The target is a phage head-tail adapter protein: MINITKKLRHLVEVYGMSTTTNSLGENDSTPQLLKKAYCEIIPLNSSVKDGKANTENNQHQFKFTFRIKSIQGIKKDWFFLFEDLKYQVIYFNRDFKDNQFMEVFCIRTEE

The starting design was a 69-residue helical minibinder: SMEEKIHAFLQQVENPNLKMNFALMVVKGKASEKEIEEAAKKFLEDEKEAKRLFEQFKELMKELEAANQ

Here is the predicted structure of the unmutated complex.
Amino acid sequence: MINITKKLRHLVEVYGMSTTTNSLGENDSTPQLLKKAYCEIIPLNSSVKDGKANTENNQHQFKFTFRIKSIQGIKKDWFFLFEDLKYQVIYFNRDFKDNQFMEVFCIRTEE
Amino acid sequence: SMEEKIHAFLQQVENPNLKMNFALMVVKGKASEKEIEEAAKKFLEDEKEAKRLFEQFKELMKELEAANQ
Repeated sequence: MINITKKLRHLVEVYGMSTTTNSLGENDSTPQLLKKAYCEIIPLNSSVKDGKANTENNQHQFKFTFRIKSIQGIKKDWFFLFEDLKYQVIYFNRDFKDNQFMEVFCIRTEE
Repeated sequence: SMEEKIHAFLQQVENPNLKMNFALMVVKGKASEKEIEEAAKKFLEDEKEAKRLFEQFKELMKELEAANQ
């Protein structure tokens, strides 16, 4: 049996959004640290560009892989913090292979 | 719902770069047919698969754009 856990070596902070109502009846949505989780972080090359290197676009797009139990309840408004950089969830893929992993596609936002 | 249709489609896309490309087009709420076709051709070697995904996503984006108006 291959130990896939060794590939999940980056510890990230997992943030969800908490909603509160202010004194004006408006909803405020604030980030809330939910947990820390190990994952694999892989940069993506996701766009077609005219010949010249658009590698800078690739520096902002990432695939995060978690054990599915580590990331239960994930929503589109979650983000991850790793090495003081914020990675915003764009899409997450239910793992169809053995139901053990979840792939989360993120864009790194500028701080 | 559109969200369920989008999710079902994106799960079919095995190439992670193409999946992310399509996911970003969904977030923007629009994509030209040319952009969709170029992405599918860039990341997929199988021309039949690229055409199939292009046609499916093109129609999905038309529905999404209509729903957003």

The site combined a strand surface, including target Gln61, Ile90, Tyr91, Phe105 and Ile107, with loops around Leu44 to Ala53 and Phe92 to Asp95. Binder helix 1 lay against Tyr91, helix 2 set Met20 on the strands, and helix 3 reached the first loop. All structures and binding outcomes here are computed predictions, and none was measured in an experiment.

## Round 1: His7Asp

Binder His7, in helix 1, hydrogen-bonded to target Tyr91 and lay against both it and Arg94. With aspartate there, predicted affinity rose, and this became the running best. Asp7 kept only a hydrogen bond from its backbone to Tyr91. The contacts do not explain the gain, though a negative charge may suit the nearby Arg94.

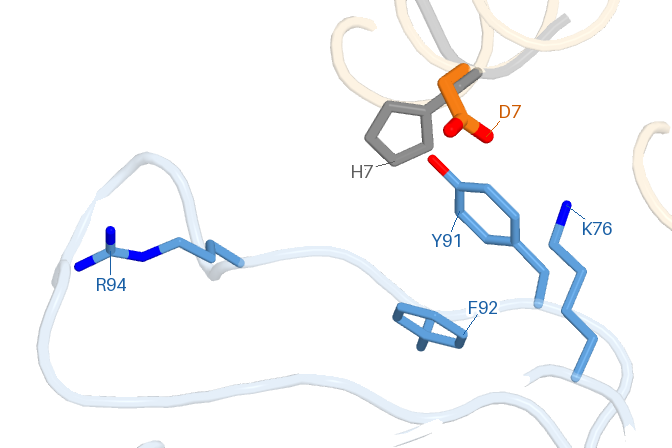
His7Asp beside target Lys76, Tyr91, Phe92 and Arg94, with the old side chain gray, the new one orange and target residues blue. Only one of the repeated predictions is pictured each time, with dashes for its possible hydrogen bonds; the description keeps to bonds found in a majority of the models.

## Round 2: Asp7Ala + Glu14Val

Asp7 had its bond to target Tyr91, while Glu14, in a binder loop, formed a salt bridge with target Lys97. The pair of edits came out far behind in the prediction and was dropped. Ala7 only grazed Tyr91, and Val14 had no lasting contact. Losing two acidic groups near basic target residues probably hurt, but their shares cannot be separated.

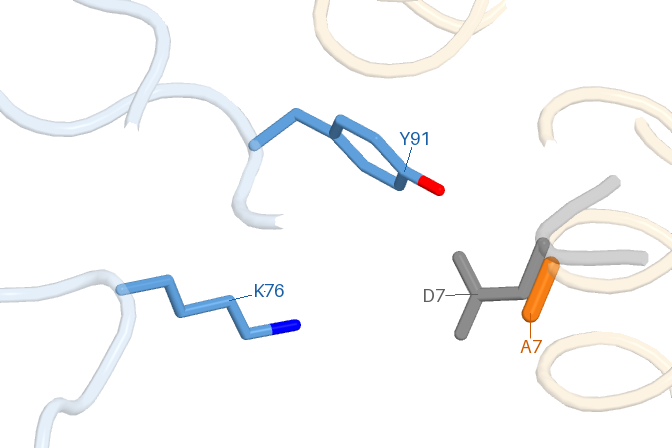
Asp7Ala with target Lys76 and Tyr91.

## Round 3: Ala23Ile

Ala23, in helix 2, scarcely reached target Ile90 and Tyr91. The isoleucine variant was predicted to bind more tightly and became the running best. Ile23 rested on Ile90, Tyr91 and Phe105, probably filling hydrophobic space that a methyl group had left open. Binder Lys19 also traded its Tyr91 contact for a salt bridge with target Glu103.

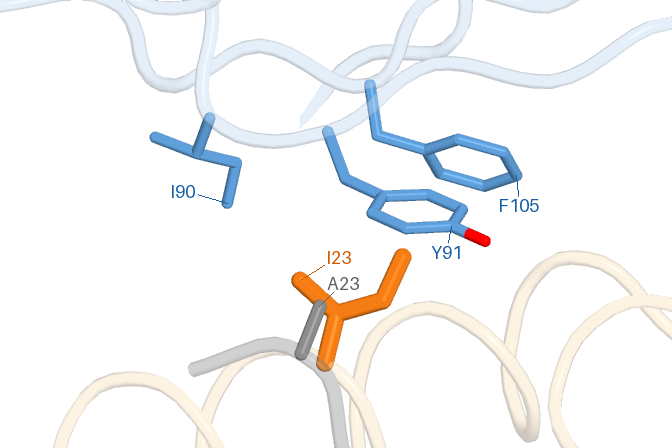
Ala23Ile with target Ile90, Tyr91 and Phe105.

## Round 4: Leu10Val + Asn17Leu

Leu10, in helix 1, leaned on target Tyr91, and Asn17, in helix 2, hydrogen-bonded to the backbone of target Asn45. Predicted affinity fell sharply, so neither edit was kept. Val10 still touched Tyr91, while Leu17 met target Leu44. A leucine side chain cannot replace the hydrogen bond, a plausible cost, although shortening position 10 may also have mattered.

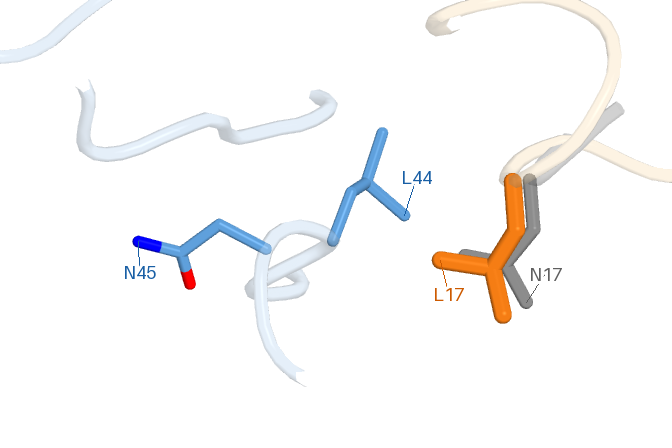
Asn17Leu with target Leu44 and Asn45.

## Round 5: Asp7Thr

In the running best, Asp7 hydrogen-bonded to target Tyr91. Threonine was predicted to destabilize the complex and was set aside. Thr7 hardly touched Tyr91, and binder Gln11 lost contact with target Asn93. The missing bond and charge are likely reasons, and threonine is also a poor helix former.

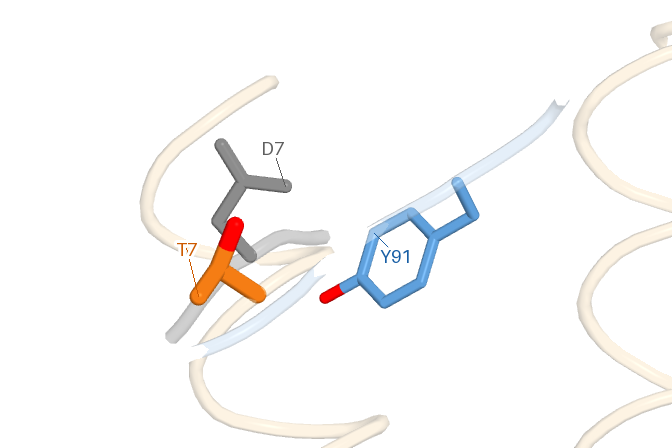
Asp7Thr beside target Tyr91.

## Round 6: Lys19Ile

Lys19, in helix 2, had a hydrogen bond to target Asn93, a salt bridge with Glu103 and a contact with Phe105. The edited design was predicted to bind more weakly, so lysine stayed. Ile19 retained only Phe105, suggesting that a branched, nonpolar side chain suits this polar edge of the site poorly.

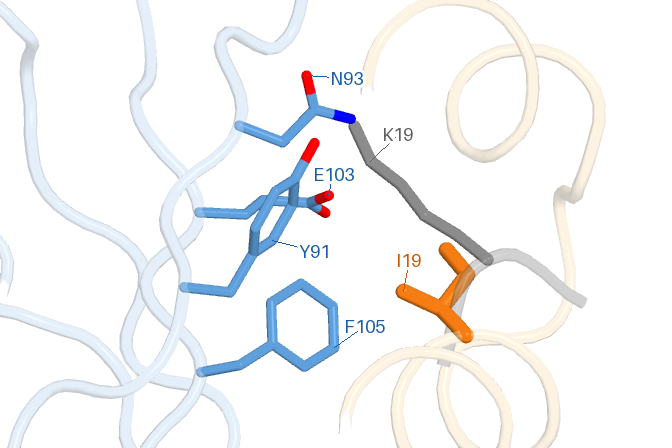
Lys19Ile with target Tyr91, Asn93, Glu103 and Phe105.

## Round 7: Gln11Ser + Lys42Ala

Gln11, in helix 1, touched target Asn93, and Lys42, in helix 3, touched target Val48. Together the edits came out ahead in the prediction, and both joined the running best.

Ser11 only brushed Asn93, while Ala42 sat against Val48 and Lys52. Binder Glu3 gained a salt bridge with target Arg94, Asp7 reached target Asn93, and Phe43 reached target Val48, although Lys19 lost its hydrogen bond. Removing a long, positive side chain near Lys52 may have let the target loop settle closer, but neither edit was tested alone.

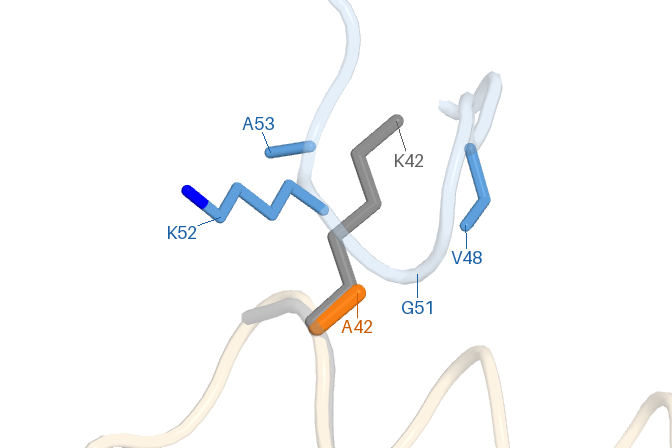
Lys42Ala with target Val48, Gly51, Lys52 and Ala53, the old binder overlaid on the new pose.

## Round 8: Leu10Trp

Leu10 rested against target Tyr91. With tryptophan, predicted affinity was much lower, and the edit was discarded. Trp10 hydrogen-bonded to Tyr91 and touched Asn93, and other contacts appeared nearby, but Glu3 lost target Arg94 and Asp7 lost target Asn93. The bulky ring may have disturbed how helix 1 sat, at a cost the new contacts could not repay.

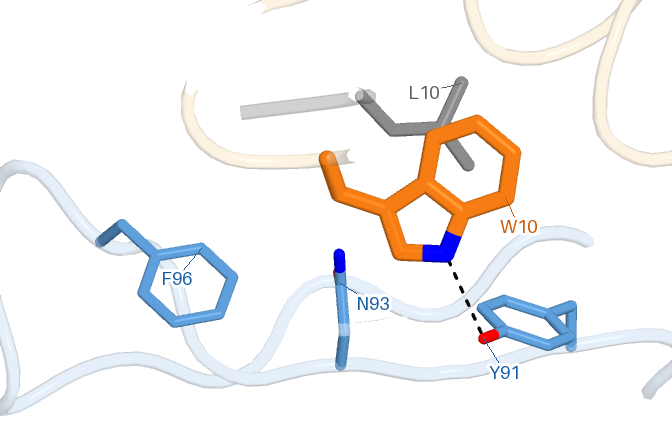
Leu10Trp with target Tyr91, Asn93 and Phe96.

## Round 9: Ile23Val

Ile23 touched target Ile90, Tyr91 and Phe105. Valine left predicted affinity about the same, and the running best kept isoleucine. Val23 held Ile90 and Tyr91 without reaching Phe105, so a smaller beta-branched side chain apparently sufficed.

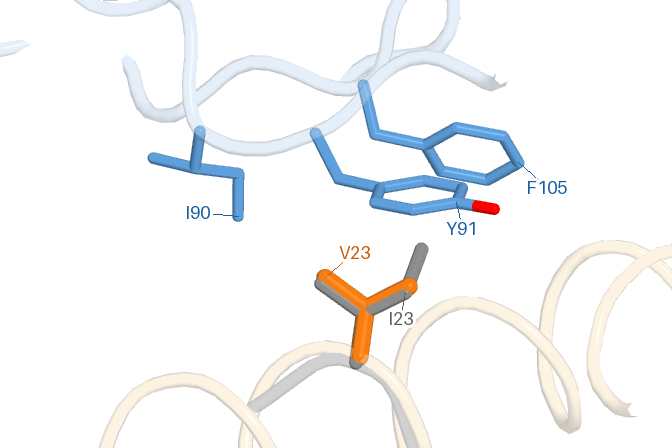
Ile23Val with target Ile90, Tyr91 and Phe105.

## Round 10: Phe43Met

Phe43, in helix 3, lay against Ser46, Val48 and Ala53 in the target loop. Methionine came out behind in the prediction and was not kept. Met43 missed Ala53, and binder Ala42 lost target Lys52. A flexible chain probably supports this loop less well than a broad, rigid ring.

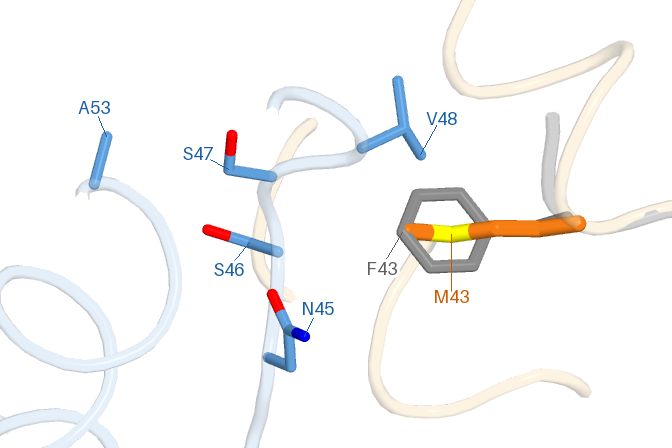
Phe43Met with target Asn45, Ser46, Ser47, Val48 and Ala53.

## Round 11: Leu24Met

Leu24, in helix 2, made only glancing contact with target Ser46, Gln61, Ile90 and Ile107. The prediction was essentially level, so leucine remained. Met24 skimmed the last three, and Glu3 lost its salt bridge. Position 24 seemed too loosely engaged for a similar hydrophobic residue to matter.

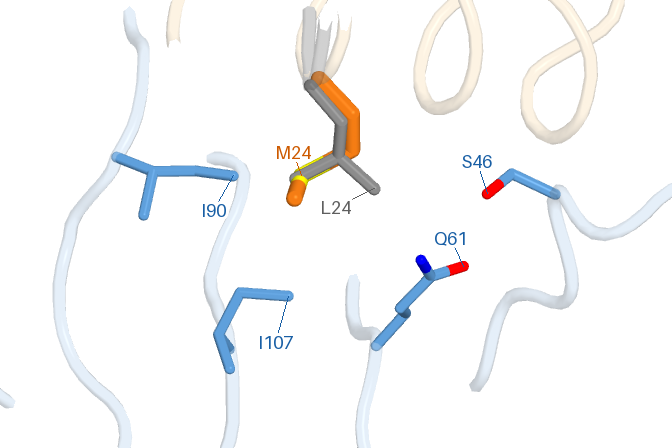
Leu24Met with target Ser46, Gln61, Ile90 and Ile107.

## Round 12: Asp7His + Phe43Tyr

Asp7 bonded to target Tyr91 and touched Asn93, while Phe43 met target Ser46, Val48 and Ala53. Predicted affinity fell, and both edits were dropped. His7 kept the Tyr91 bond, and Tyr43 added hydrogen bonds to the backbone of target Asn45 and Ser47. However, contacts with Asn93, Lys52 and Ala53 went, as did the Glu3 salt bridge. Round 1 suggests that histidine bore some of the cost.

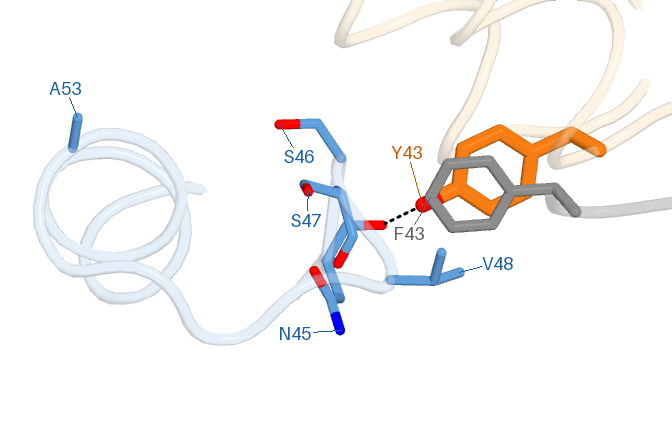
Phe43Tyr with target Asn45, Ser46, Ser47, Val48 and Ala53.

## Round 13: Leu10Phe + Phe43Tyr

Leu10 touched target Tyr91, and Phe43 had the same three loop partners. This combination was predicted to bind more weakly than the running best and was set aside. Phe10 stayed on Tyr91. Tyr43 again bonded to the loop backbone but lost target Val48, and binder Met20 lost target Ile107. Either larger side chain may have disturbed the packing, and tyrosine was never tried alone.

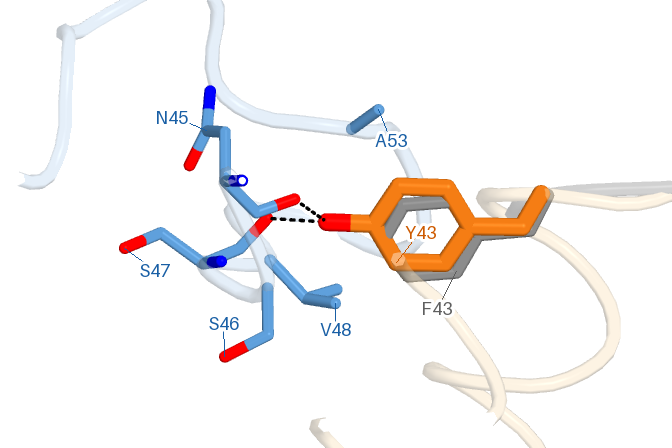
Phe43Tyr beside target Asn45 to Val48 and Ala53.

## Round 14: Phe43Leu

The Phe43 ring spanned target Ser46, Val48 and Ala53. Leucine was predicted to destabilize the complex, so phenylalanine stayed. Leu43 found no stable partner and the binder shifted, with Met20 and Asn21 losing target Ser46 and Ala42 losing target Val48. As with methionine, hydrophobicity apparently could not substitute for the ring's shape.

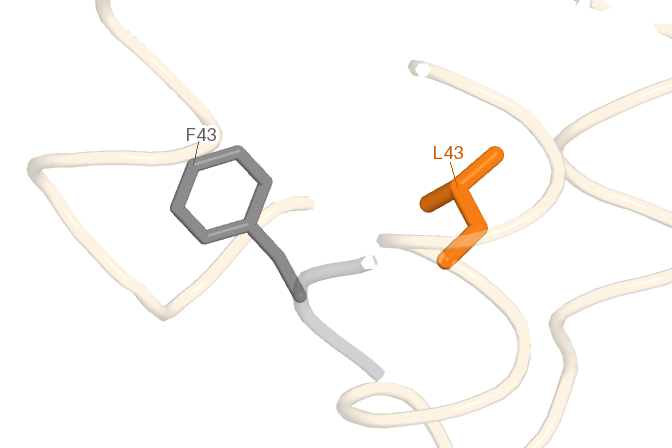
Phe43Leu, with the old binder overlaid on the new pose and no target residues drawn.

## Round 15: Pro16Ile

Pro16, in helix 2, sat against target Leu44. Predicted affinity fell steeply, and the edit was rejected. The variant could not be placed reliably on the target, so its contacts offer no explanation. Proline's rigid backbone may help set the start of this helix.

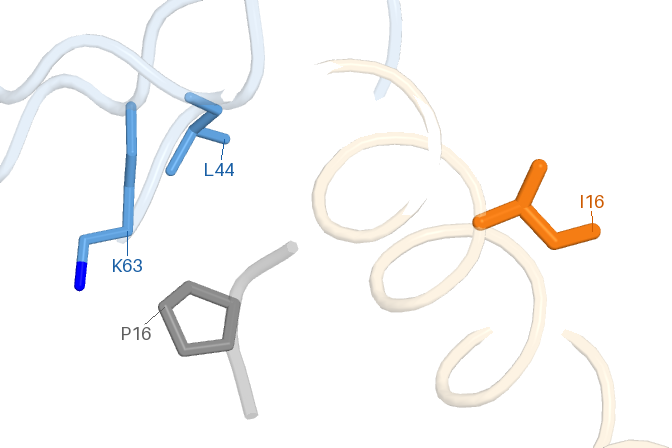
Pro16Ile with target Leu44 and Lys63, the variant overlaid on the earlier design's pose.

## Round 16: Leu10Gln

Leu10 offered a nonpolar surface to target Tyr91. Glutamine came out far behind in the prediction and was dropped. Gln10 still touched Tyr91, and only the contact between Asp7 and target Asn93 disappeared, which hardly explains so large a fall. Partly burying a polar amide may have been costly.

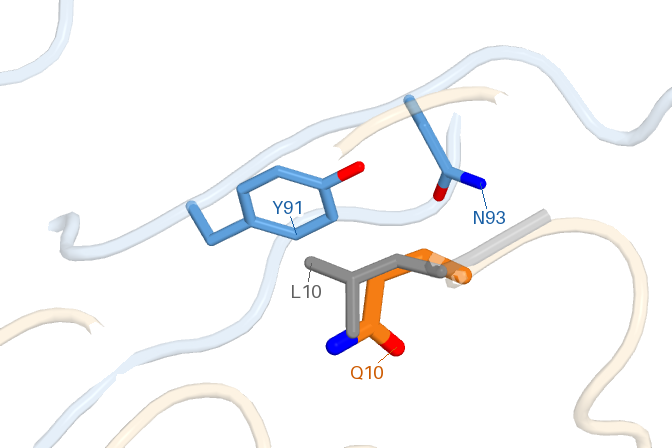
Leu10Gln with target Tyr91 and Asn93.

## Round 17: Lys19Gln

By now, Lys19 touched only target Phe105. Predicted affinity barely moved with glutamine, and the running best stood. Gln19 kept that contact. Taken with the earlier isoleucine result, this suggests that a long, flexible side chain with a polar tip matters more here than charge.

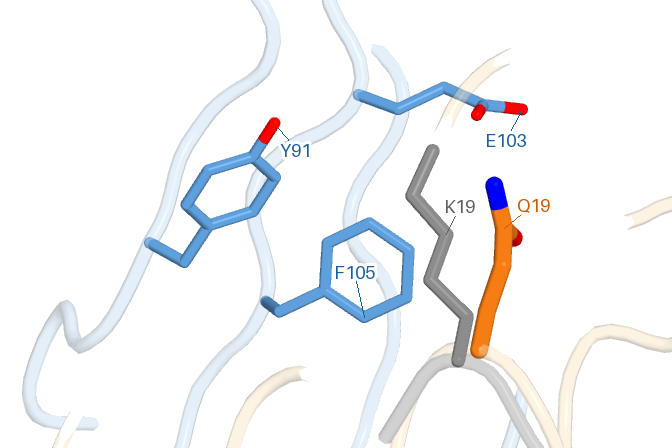
Lys19Gln with target Tyr91, Glu103 and Phe105.

## Round 18: Ile23Leu

Ile23 nestled among target Ile90, Tyr91 and Phe105. Predicted affinity was lower with leucine, which was not kept. Leu23 missed Phe105, while Glu3 lost target Arg94 and Asp7 lost target Asn93. Valine had also missed Phe105 without penalty, so the likelier cause is leucine's different branching, which may have nudged helix 1.

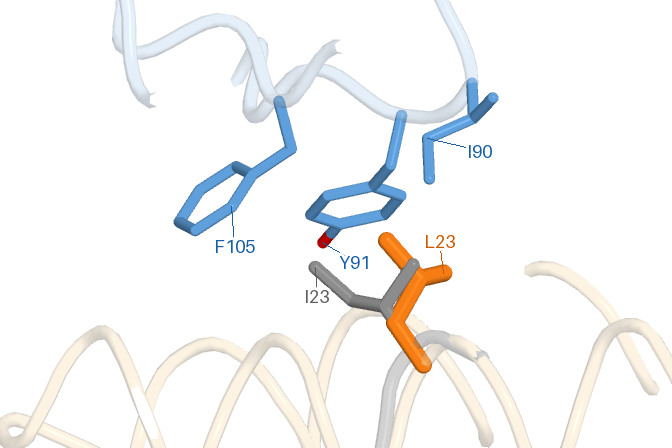
Ile23Leu with target Ile90, Tyr91 and Phe105.

## The overall best

The design from round 7, carrying His7Asp + Gln11Ser + Ala23Ile + Lys42Ala, was predicted to bind much more tightly than the start, with a confidently modelled interface.

Its sequence: SMEEKIDAFLSQVENPNLKMNFILMVVKGKASEKEIEEAAKAFLEDEKEAKRLFEQFKELMKELEAANQ

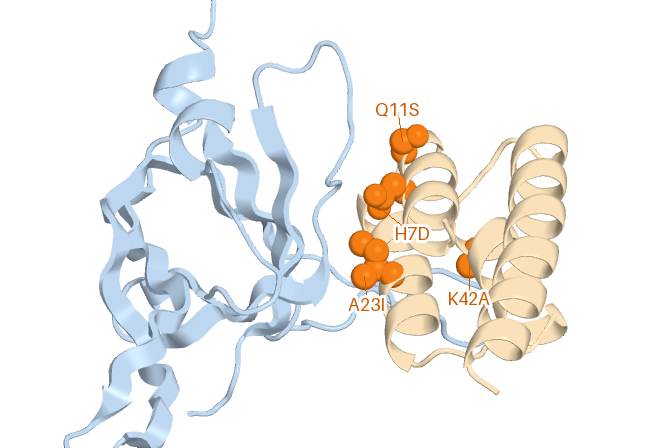
The final complex, with the target pale blue, the binder pale orange and side chains that differ from the start as orange spheres.

## What this target wants

The predictions favor a hydrophobic center on binder helix 2. Met20, never edited, touched target Leu44, Ser46, Gln61, Ile90, Phe105 and Ile107. Beside it, position 23 did best with beta-branched isoleucine or valine against target Ile90 and Tyr91. Position 19 accepted lysine or glutamine, and position 24 leucine or methionine.

Along the first target loop, they favor binder Pro16 against Leu44 and the Phe43 ring against Ser46, Val48 and Ala53, with binder Asn17 and Asn21 bonding to the loop backbone. On helix 1, they favor Asp7 and Leu10 at target Tyr91, with Glu3 near target Arg94. Small residues at binder positions 11 and 42 helped as a pair.

The predictions argue most strongly against tryptophan or glutamine at position 10 and isoleucine at 16, and against the paired edits that removed Asp7 with Glu14, or Leu10 with Asn17. They also disfavor threonine at 7, isoleucine at 19, alanine or leucine at 23, and methionine or leucine at 43. Preserving the existing fit generally served better in the predictions than adding hydrogen bonds through larger side chains.